The target is a bacterial DUF4157 domain-containing protein.

Target sequence: MEIVFDFPPIYDEIRSAFPIAGRGVIFAWGNKIYNPNRVYIPLQLIAHERVHGRRQGSDVHGWWRRYIDEKEFRLIEETLAHIVEMKYLLGPNPNRQMRRQIVRSTSKRLANPLYRYGISRVQAQVLLKRELAA

Starting binder sequence: MTEVPSKEEQEELIKKGGPGAIFYAQLMRYLTETKGYSEEEAFEILFNMSNEELLELQEKILKQ

Predicted structure:
Amino acid sequence: MEIVFDFPPIYDEIRSAFPIAGRGVIFAWGNKIYNPNRVYIPLQLIAHERVHGRRQGSDVHGWWRRYIDEKEFRLIEETLAHIVEMKYLLGPNPNRQMRRQIVRSTSKRLANPLYRYGISRVQAQVLLKRELAA
Amino acid sequence: MTEVPSKEEQEELIKKGGPGAIFYAQLMRYLTETKGYSEEEAFEILFNMSNEELLELQEKILKQ
């Protein structure tokens, strides 16, 4: 993916819906990641955003409209992205203790209040474990 | 979208168990430094691989 040090095309709408001002947030836009704050992006978060970009397909604006307006859609999309993020942290052959630690830390990230879908860390852990088993 | 953790938070995560980061860094280094792919190309190659393909690539690298 190409990294673009600028705001995404609909930044004002995103900023109006989510408390992102002054935070190091990055945004998938098709084959690009917008990085307006020039933060260092670790590989698992590049992969996280690549999931969004792939699922946006040719209708990037339509995906973002749903992401902003529909909290159930947002939760599903973020769960899928966090699954890939977690797989990049674990690698292909994790031991049980390591899997537990990464599931716990990723659950905290999925449940971030920034996303405004109102799930607990326990609910996030259930979602992540379920999707990993699938 | 995602919030990128602070440098301190990222370092703490690595200490708690980020063995995948080491695994993927080794594969990325091989693809960019040995095979001559750009970082973007190398990322897309790995992103599209199954776990089986990733393990096969790692095994190939270790035989060198």

All structures here are modeled, and the effects on binding are estimates that no experiment has tested.

Q: In binder helix 3, F43 rests on the target's L43, I46, A47 and R50, and F47 on its A47, R50, V51, R54 and Y88. Does F43->L + F47->Y disrupt association with the target?

A: Yes, association is predicted to weaken, so the starting design remains the template for further edits. The leucine keeps only target I46 and the tyrosine only Y88. Covering less of this target helix probably costs binding, though the two edits cannot be judged separately.

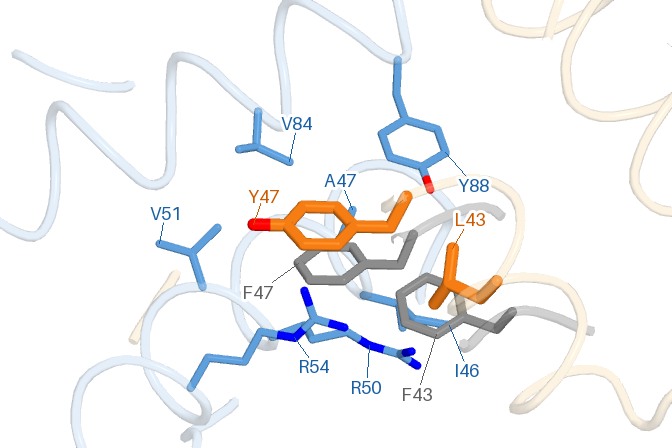
F43->L + F47->Y near target I46, A47, R50 and Y88, with old side chains gray, new ones orange and target residues blue. Only one of the repeated predictions is pictured each time, with dashes for its possible hydrogen bonds; a bond that most other predictions lack is treated as absent in the text.

Q: E3, in the binder's N-terminal loop, forms a salt bridge with target R23 and contacts V25, R109 and N112. M28, in helix 2, grazes target L43. Would the binder bind better or worse after E3->R + M28->I?

A: Much worse, by prediction, and the pair is dropped. No reliable complex emerges. Placing a positive charge beside target R23 is a plausible cause, but the isoleucine may contribute.

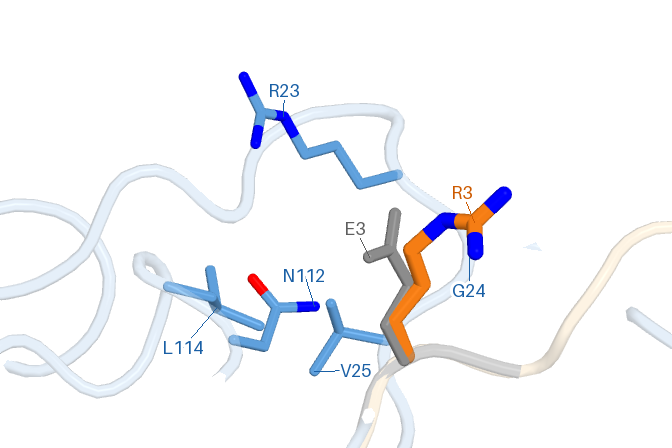
E3->R beside target R23, V25 and N112.

Q: Binder P19, in helix 2, lies against target M98, and N48, in helix 3, hydrogen-bonds to target R54. Could you help me understand how P19->Q + N48->S affects recognition?

A: Predicted recognition improves, and both edits enter the template. Q19 makes a backbone hydrogen bond with target L89, while S48 has no lasting contact. Binder E44 gains a salt bridge to target R54. Replacing proline frees a backbone NH, which may help, although neither edit is tested alone.

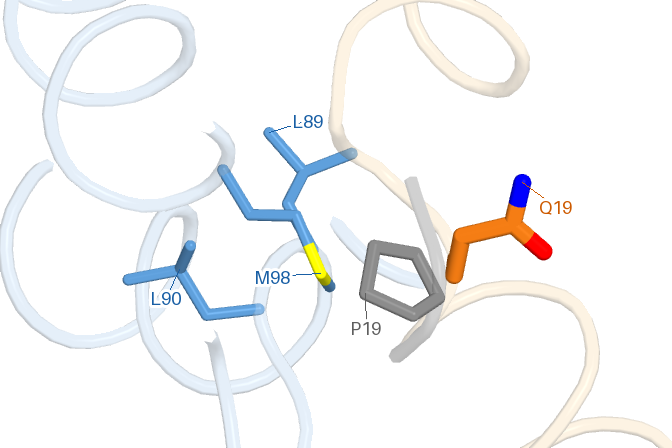
P19->Q near target L89, L90 and M98.

Q: In binder helix 2, G20 shares a backbone hydrogen bond with target L89, and M28 now leans on target L43. Say whether G20->D + M28->Q raises binding.

A: It doesn't; predicted binding falls sharply, with no trustworthy docking, and the template stands. Glycine lets backbones approach closely, so aspartate may crowd the site. Glutamine also makes a hydrophobic contact polar.

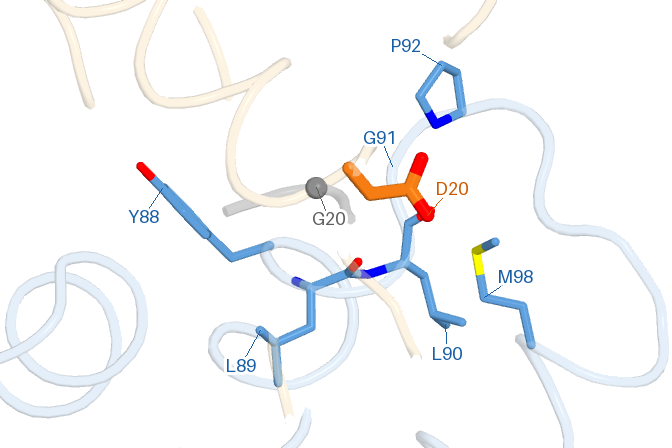
G20->D near target Y88, L89, L90 and G91.

Q: Binder G18, at the start of helix 2, only brushes target L89 and I102. Would G18->W strengthen the grip?

A: No, the modeled grip weakens greatly, and glycine stays. The tryptophan does contact L89 and I102, but the backbone hydrogen bonds from binder Q19 and A21 to target L89 and Y88 disappear. The large ring probably props the helix away from the target.

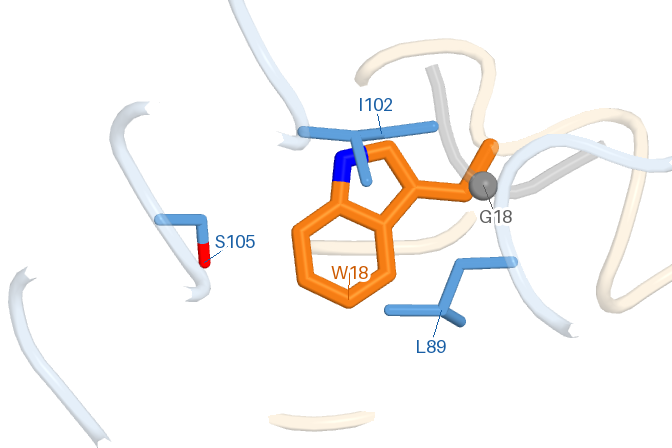
G18->W beside target L89, I102 and S105.

Q: Binder E44, in helix 3, forms salt bridges with target R50 and R54. Does E44->D disrupt association?

A: No, association is expected to be about the same, and the template keeps E44. Aspartate reaches both arginines too, suggesting that the negative charge matters more than side-chain length.

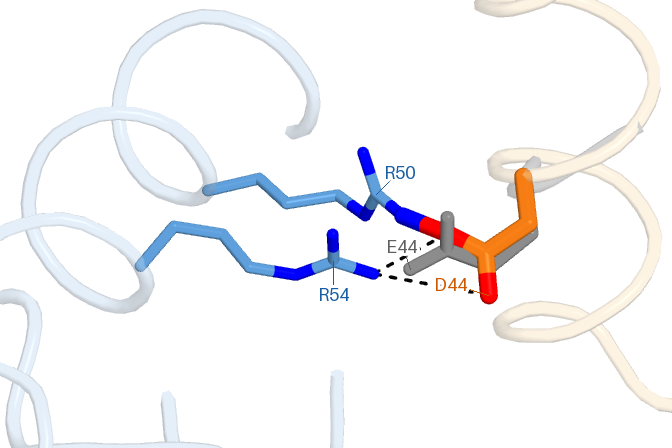
E44->D facing target R50 and R54.

Q: Binder Q19, in helix 2, bonds through its backbone to target L89. N51, in helix 4, sits against target P92 and hydrogen-bonds to its backbone. Is binding better or worse after Q19->M + N51->L?

A: Far worse, the prediction says, so neither is kept. No dependable pose is found. Leucine cannot supply asparagine's side-chain hydrogen bond, which may matter, but the methionine's share is unknown.

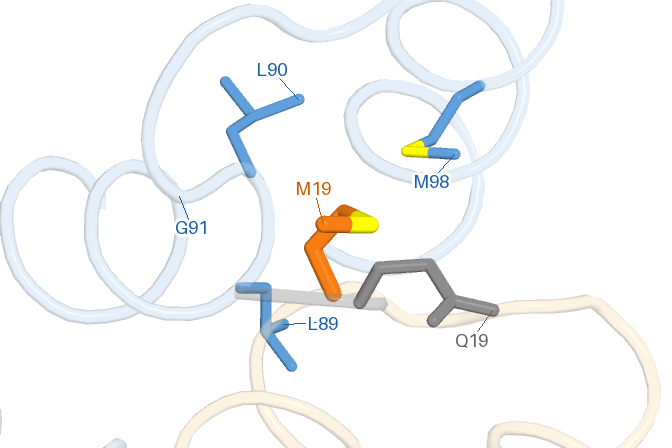
Q19->M near target L89, G91 and M98.

Q: T2, in the binder's N-terminal loop, pairs backbones with target I26, nestles against I26, L45 and H48, and hydrogen-bonds to E49, R109 and Y115. What does T2->I do to recognition?

A: Recognition improves in the model, and I2 joins the template. It preserves the backbone bonds to target I26 and E49 and adds packing against E49, while giving up the hydrogen bonds to R109 and Y115. Isoleucine is branched like threonine but larger and nonpolar, so it probably fills this partly hydrophobic pocket better.

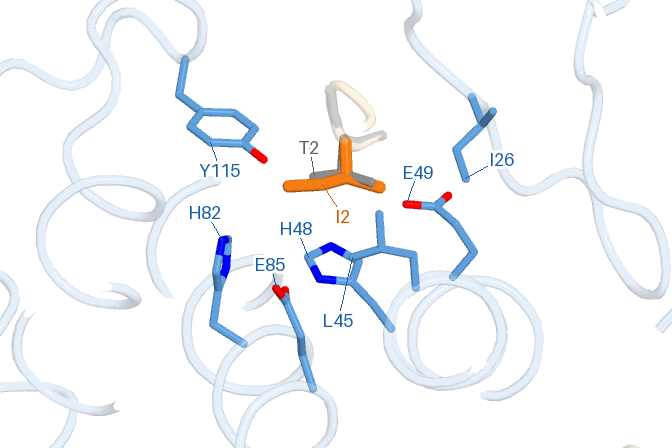
T2->I among target I26, L45, H48, E49 and Y115.

Q: Binder E40, in helix 3, touches the target's own M1. Say whether E40->D raises binding.

A: It doesn't; computed binding drops steeply, and the edit is set aside. D40 hydrogen-bonds to the backbone of target M1 and forms a salt bridge with R50. Elsewhere, binder M1 loses its bond to target H52, and binder Y24 leaves target L43. The contacts do not clearly explain so large a fall.

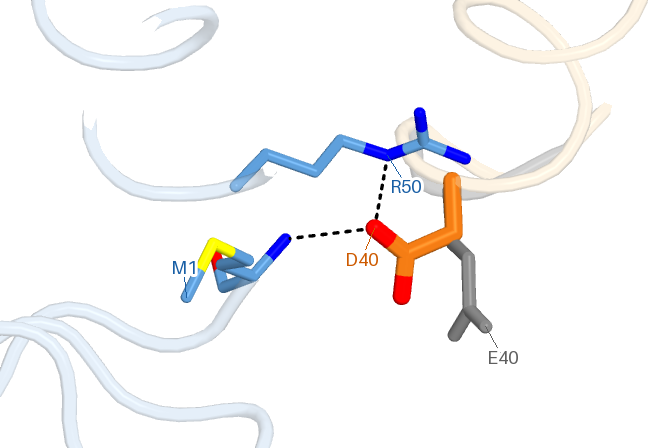
E40->D near target M1 and R50, with the old binder laid onto the new pose.

Q: Binder K16, in helix 1, sits near the like-charged target K108, and G20, in helix 2, bonds to the backbone of target L89. Would K16->G + G20->S tighten the grip?

A: No, the predicted grip is much weaker, with no credible complex, and the template is unchanged. Any relief of repulsion seems outweighed. Even serine may be too large at position 20, or the new glycine may loosen helix 1.

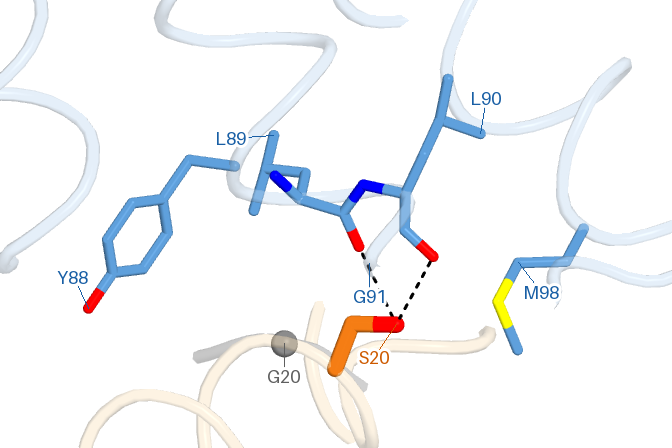
G20->S near target Y88, L89 and G91.

Q: Binder Y24, in helix 2, lies on target L43 and Y88. Does Y24->M disrupt association?

A: Yes, predicted association is badly disrupted, and the edit is not adopted. M24 contacts target Y88 and G91, while binder positions 24, 28 and 47 all lose touch with target L43. Uncovering that leucine may be costly in this template, even though binder A21 gains backbone bonds to target Y88 and L89.

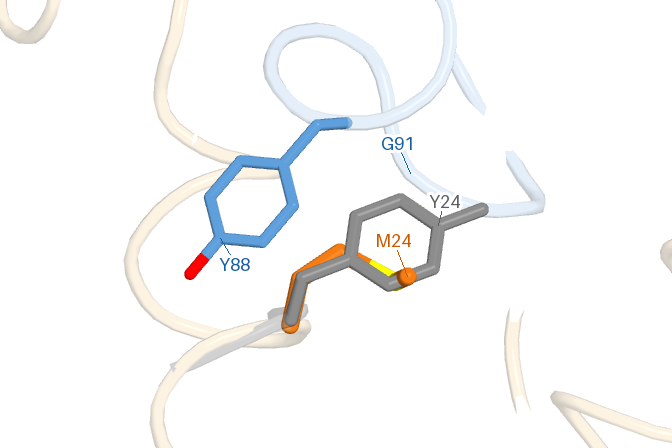
Y24->M near target Y88 and G91, with the old binder laid onto the new pose.

Q: V4, in the binder's N-terminal loop, pairs backbones with target G24 and tucks against I26, V39 and L45. G20, in helix 2, bonds to target L89. Would binding be better or worse after V4->T + G20->P?

A: Far worse, apparently: the model finds no convincing pose, and both are discarded. Threonine brings a hydroxyl into a hydrophobic patch, and proline lacks a backbone NH to donate. Either could be responsible.

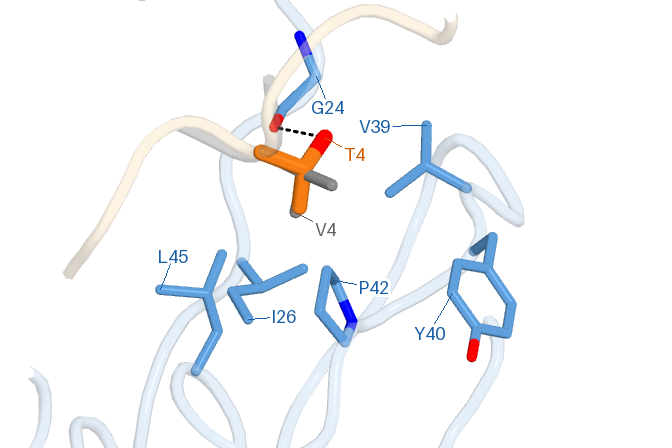
V4->T among target G24, I26, V39 and L45.

Q: Binder L13, in helix 1, touches target L89, and F43, in helix 3, touches target L43 and I46. How does L13->W + F43->Y affect recognition?

A: Predicted recognition looks essentially the same, so the template stays. W13 spreads over target Q44, L45, L89 and R109, while Y43 holds only I46. A gain may offset a loss, or both edits may simply be tolerated.

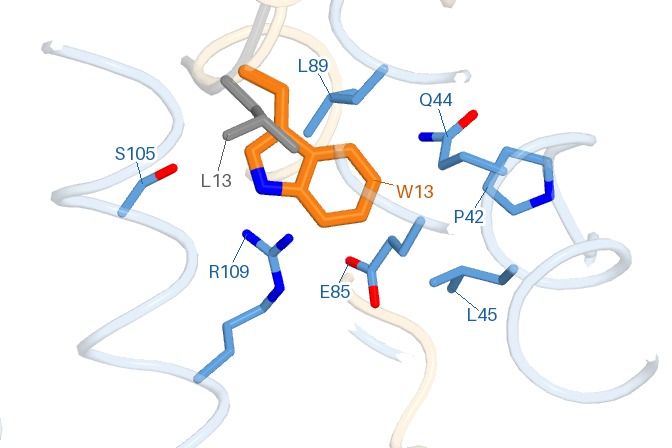
L13->W near target Q44, L45, L89 and R109.

Q: Binder M28, in helix 2, rests on target L43. Say whether M28->F raises binding.

A: It doesn't; computed binding is flat, and methionine remains. F28 makes no persistent target contact, so this position probably contributes little directly. That shifts suspicion toward E3->R and G20->D in the earlier steps, without clearing isoleucine or glutamine here.

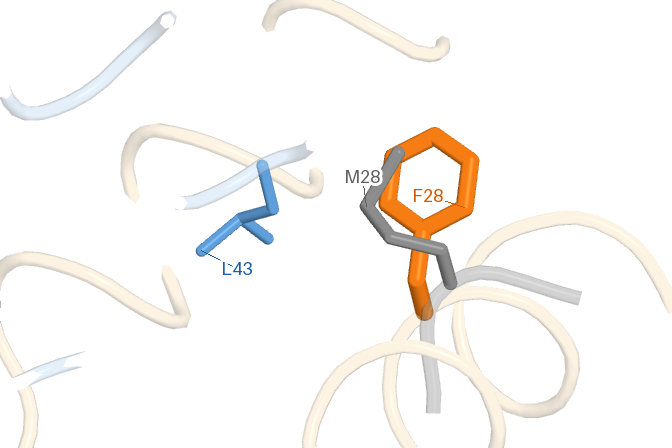
M28->F near target L43.

Q: Binder L13, in helix 1, contacts target L89, and L55, in helix 4, contacts target P92. Would L13->V + L55->I strengthen the grip?

A: No, expected binding stays roughly where it was, and both leucines are retained. Each replacement keeps the same partner, suggesting that these sites accept hydrophobic side chains of varied shape.

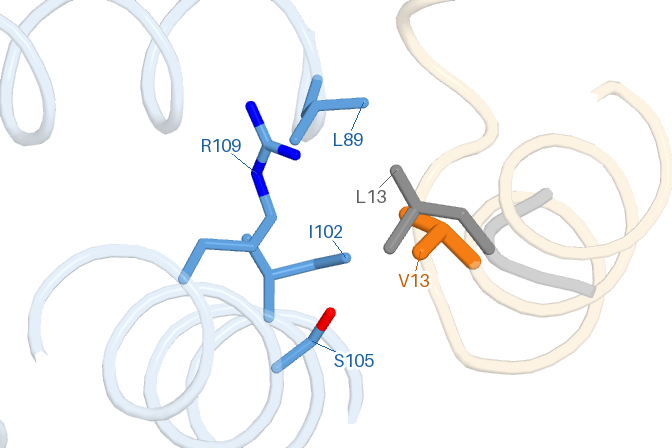
L13->V near target L89 and I102.

Q: Binder Y24, in helix 2, lies on target L43 and Y88, and E40, in helix 3, touches target M1. Does Y24->M + E40->D disrupt association?

A: No, association is predicted to improve, and the pair enters the template, although each edit alone was strongly unfavorable. M24 meets target Y88 and G91, and D40 engages target M1 and R50, as they did singly. Binder A21 now packs against target Y88 and L89 and bonds to the backbone of L89. Together the edits may let helices 2 and 3 settle into a better position, but the contacts do not fully explain the reversal.

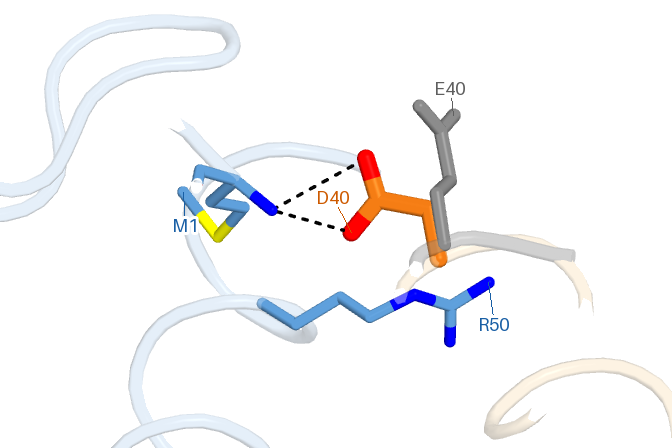
E40->D beside target M1 and R50, with the old binder laid onto the new pose.

Q: P5, in the binder's N-terminal loop, skims target L45 and R109. Would the binder bind better or worse after P5->Q?

A: Neither, predicted binding is similar, and proline stays. Q5 lies against target R109, but this apparently peripheral contact adds little.

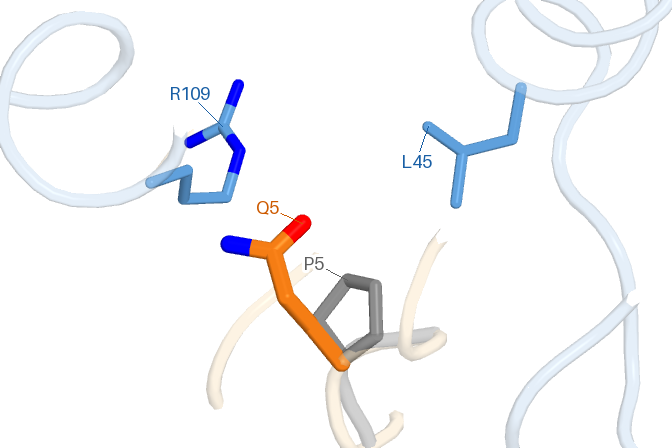
P5->Q near target L45 and R109.

The best design carries T2->I + P19->Q + Y24->M + E40->D + N48->S and is predicted to bind far better than the starting binder.

Final binder sequence: MIEVPSKEEQEELIKKGGQGAIFMAQLMRYLTETKGYSEDEAFEILFSMSNEELLELQEKILKQ

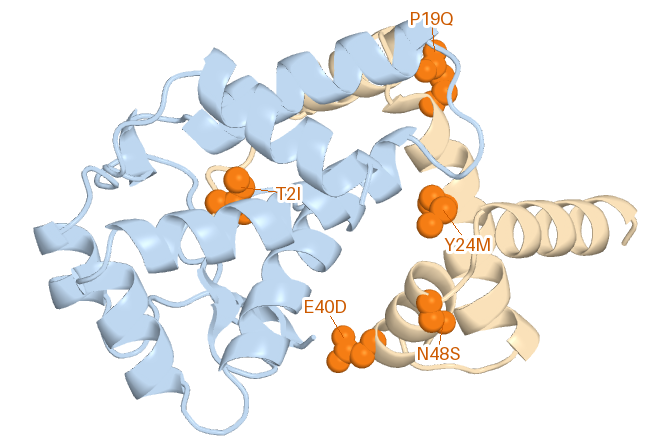
The whole final complex, with the target pale blue, the binder pale orange and side chains that differ from the start as orange spheres.

Q: What does this target want from a binder?

A: The predictions favor an N-terminal loop that pairs backbones with target G24 and I26. Binder M1, never edited, sits among target F18, I20, F27, Y67 and Y115. Position 2 prefers isoleucine to threonine, and the best design keeps an acidic E3 beside target R23 and a nonpolar V4 against I26, V39 and L45.

Binder helix 2 is favored when it lies close to the backbone of target Y88 and L89, with glycine at 18 and 20 and a small A21. Bulk at 18 is best avoided, and every step that replaced G20 fared badly, though always alongside another edit. Glutamine at 19 is favored together with serine at 48.

In binder helix 3, the models favor phenylalanines at 43 and 47 over the patch around target I46, A47 and Y88, and acidic side chains facing R50 and R54. Either acid serves at 44, but D40 helps only with M24, and M24 only with D40. In helix 4, polar N51 and hydrophobic L54 and L55 meet target P92. Binder positions 5, 13, 28 and 55 tolerate some variation, with no predicted gain from the extra contacts made at 5 or 13.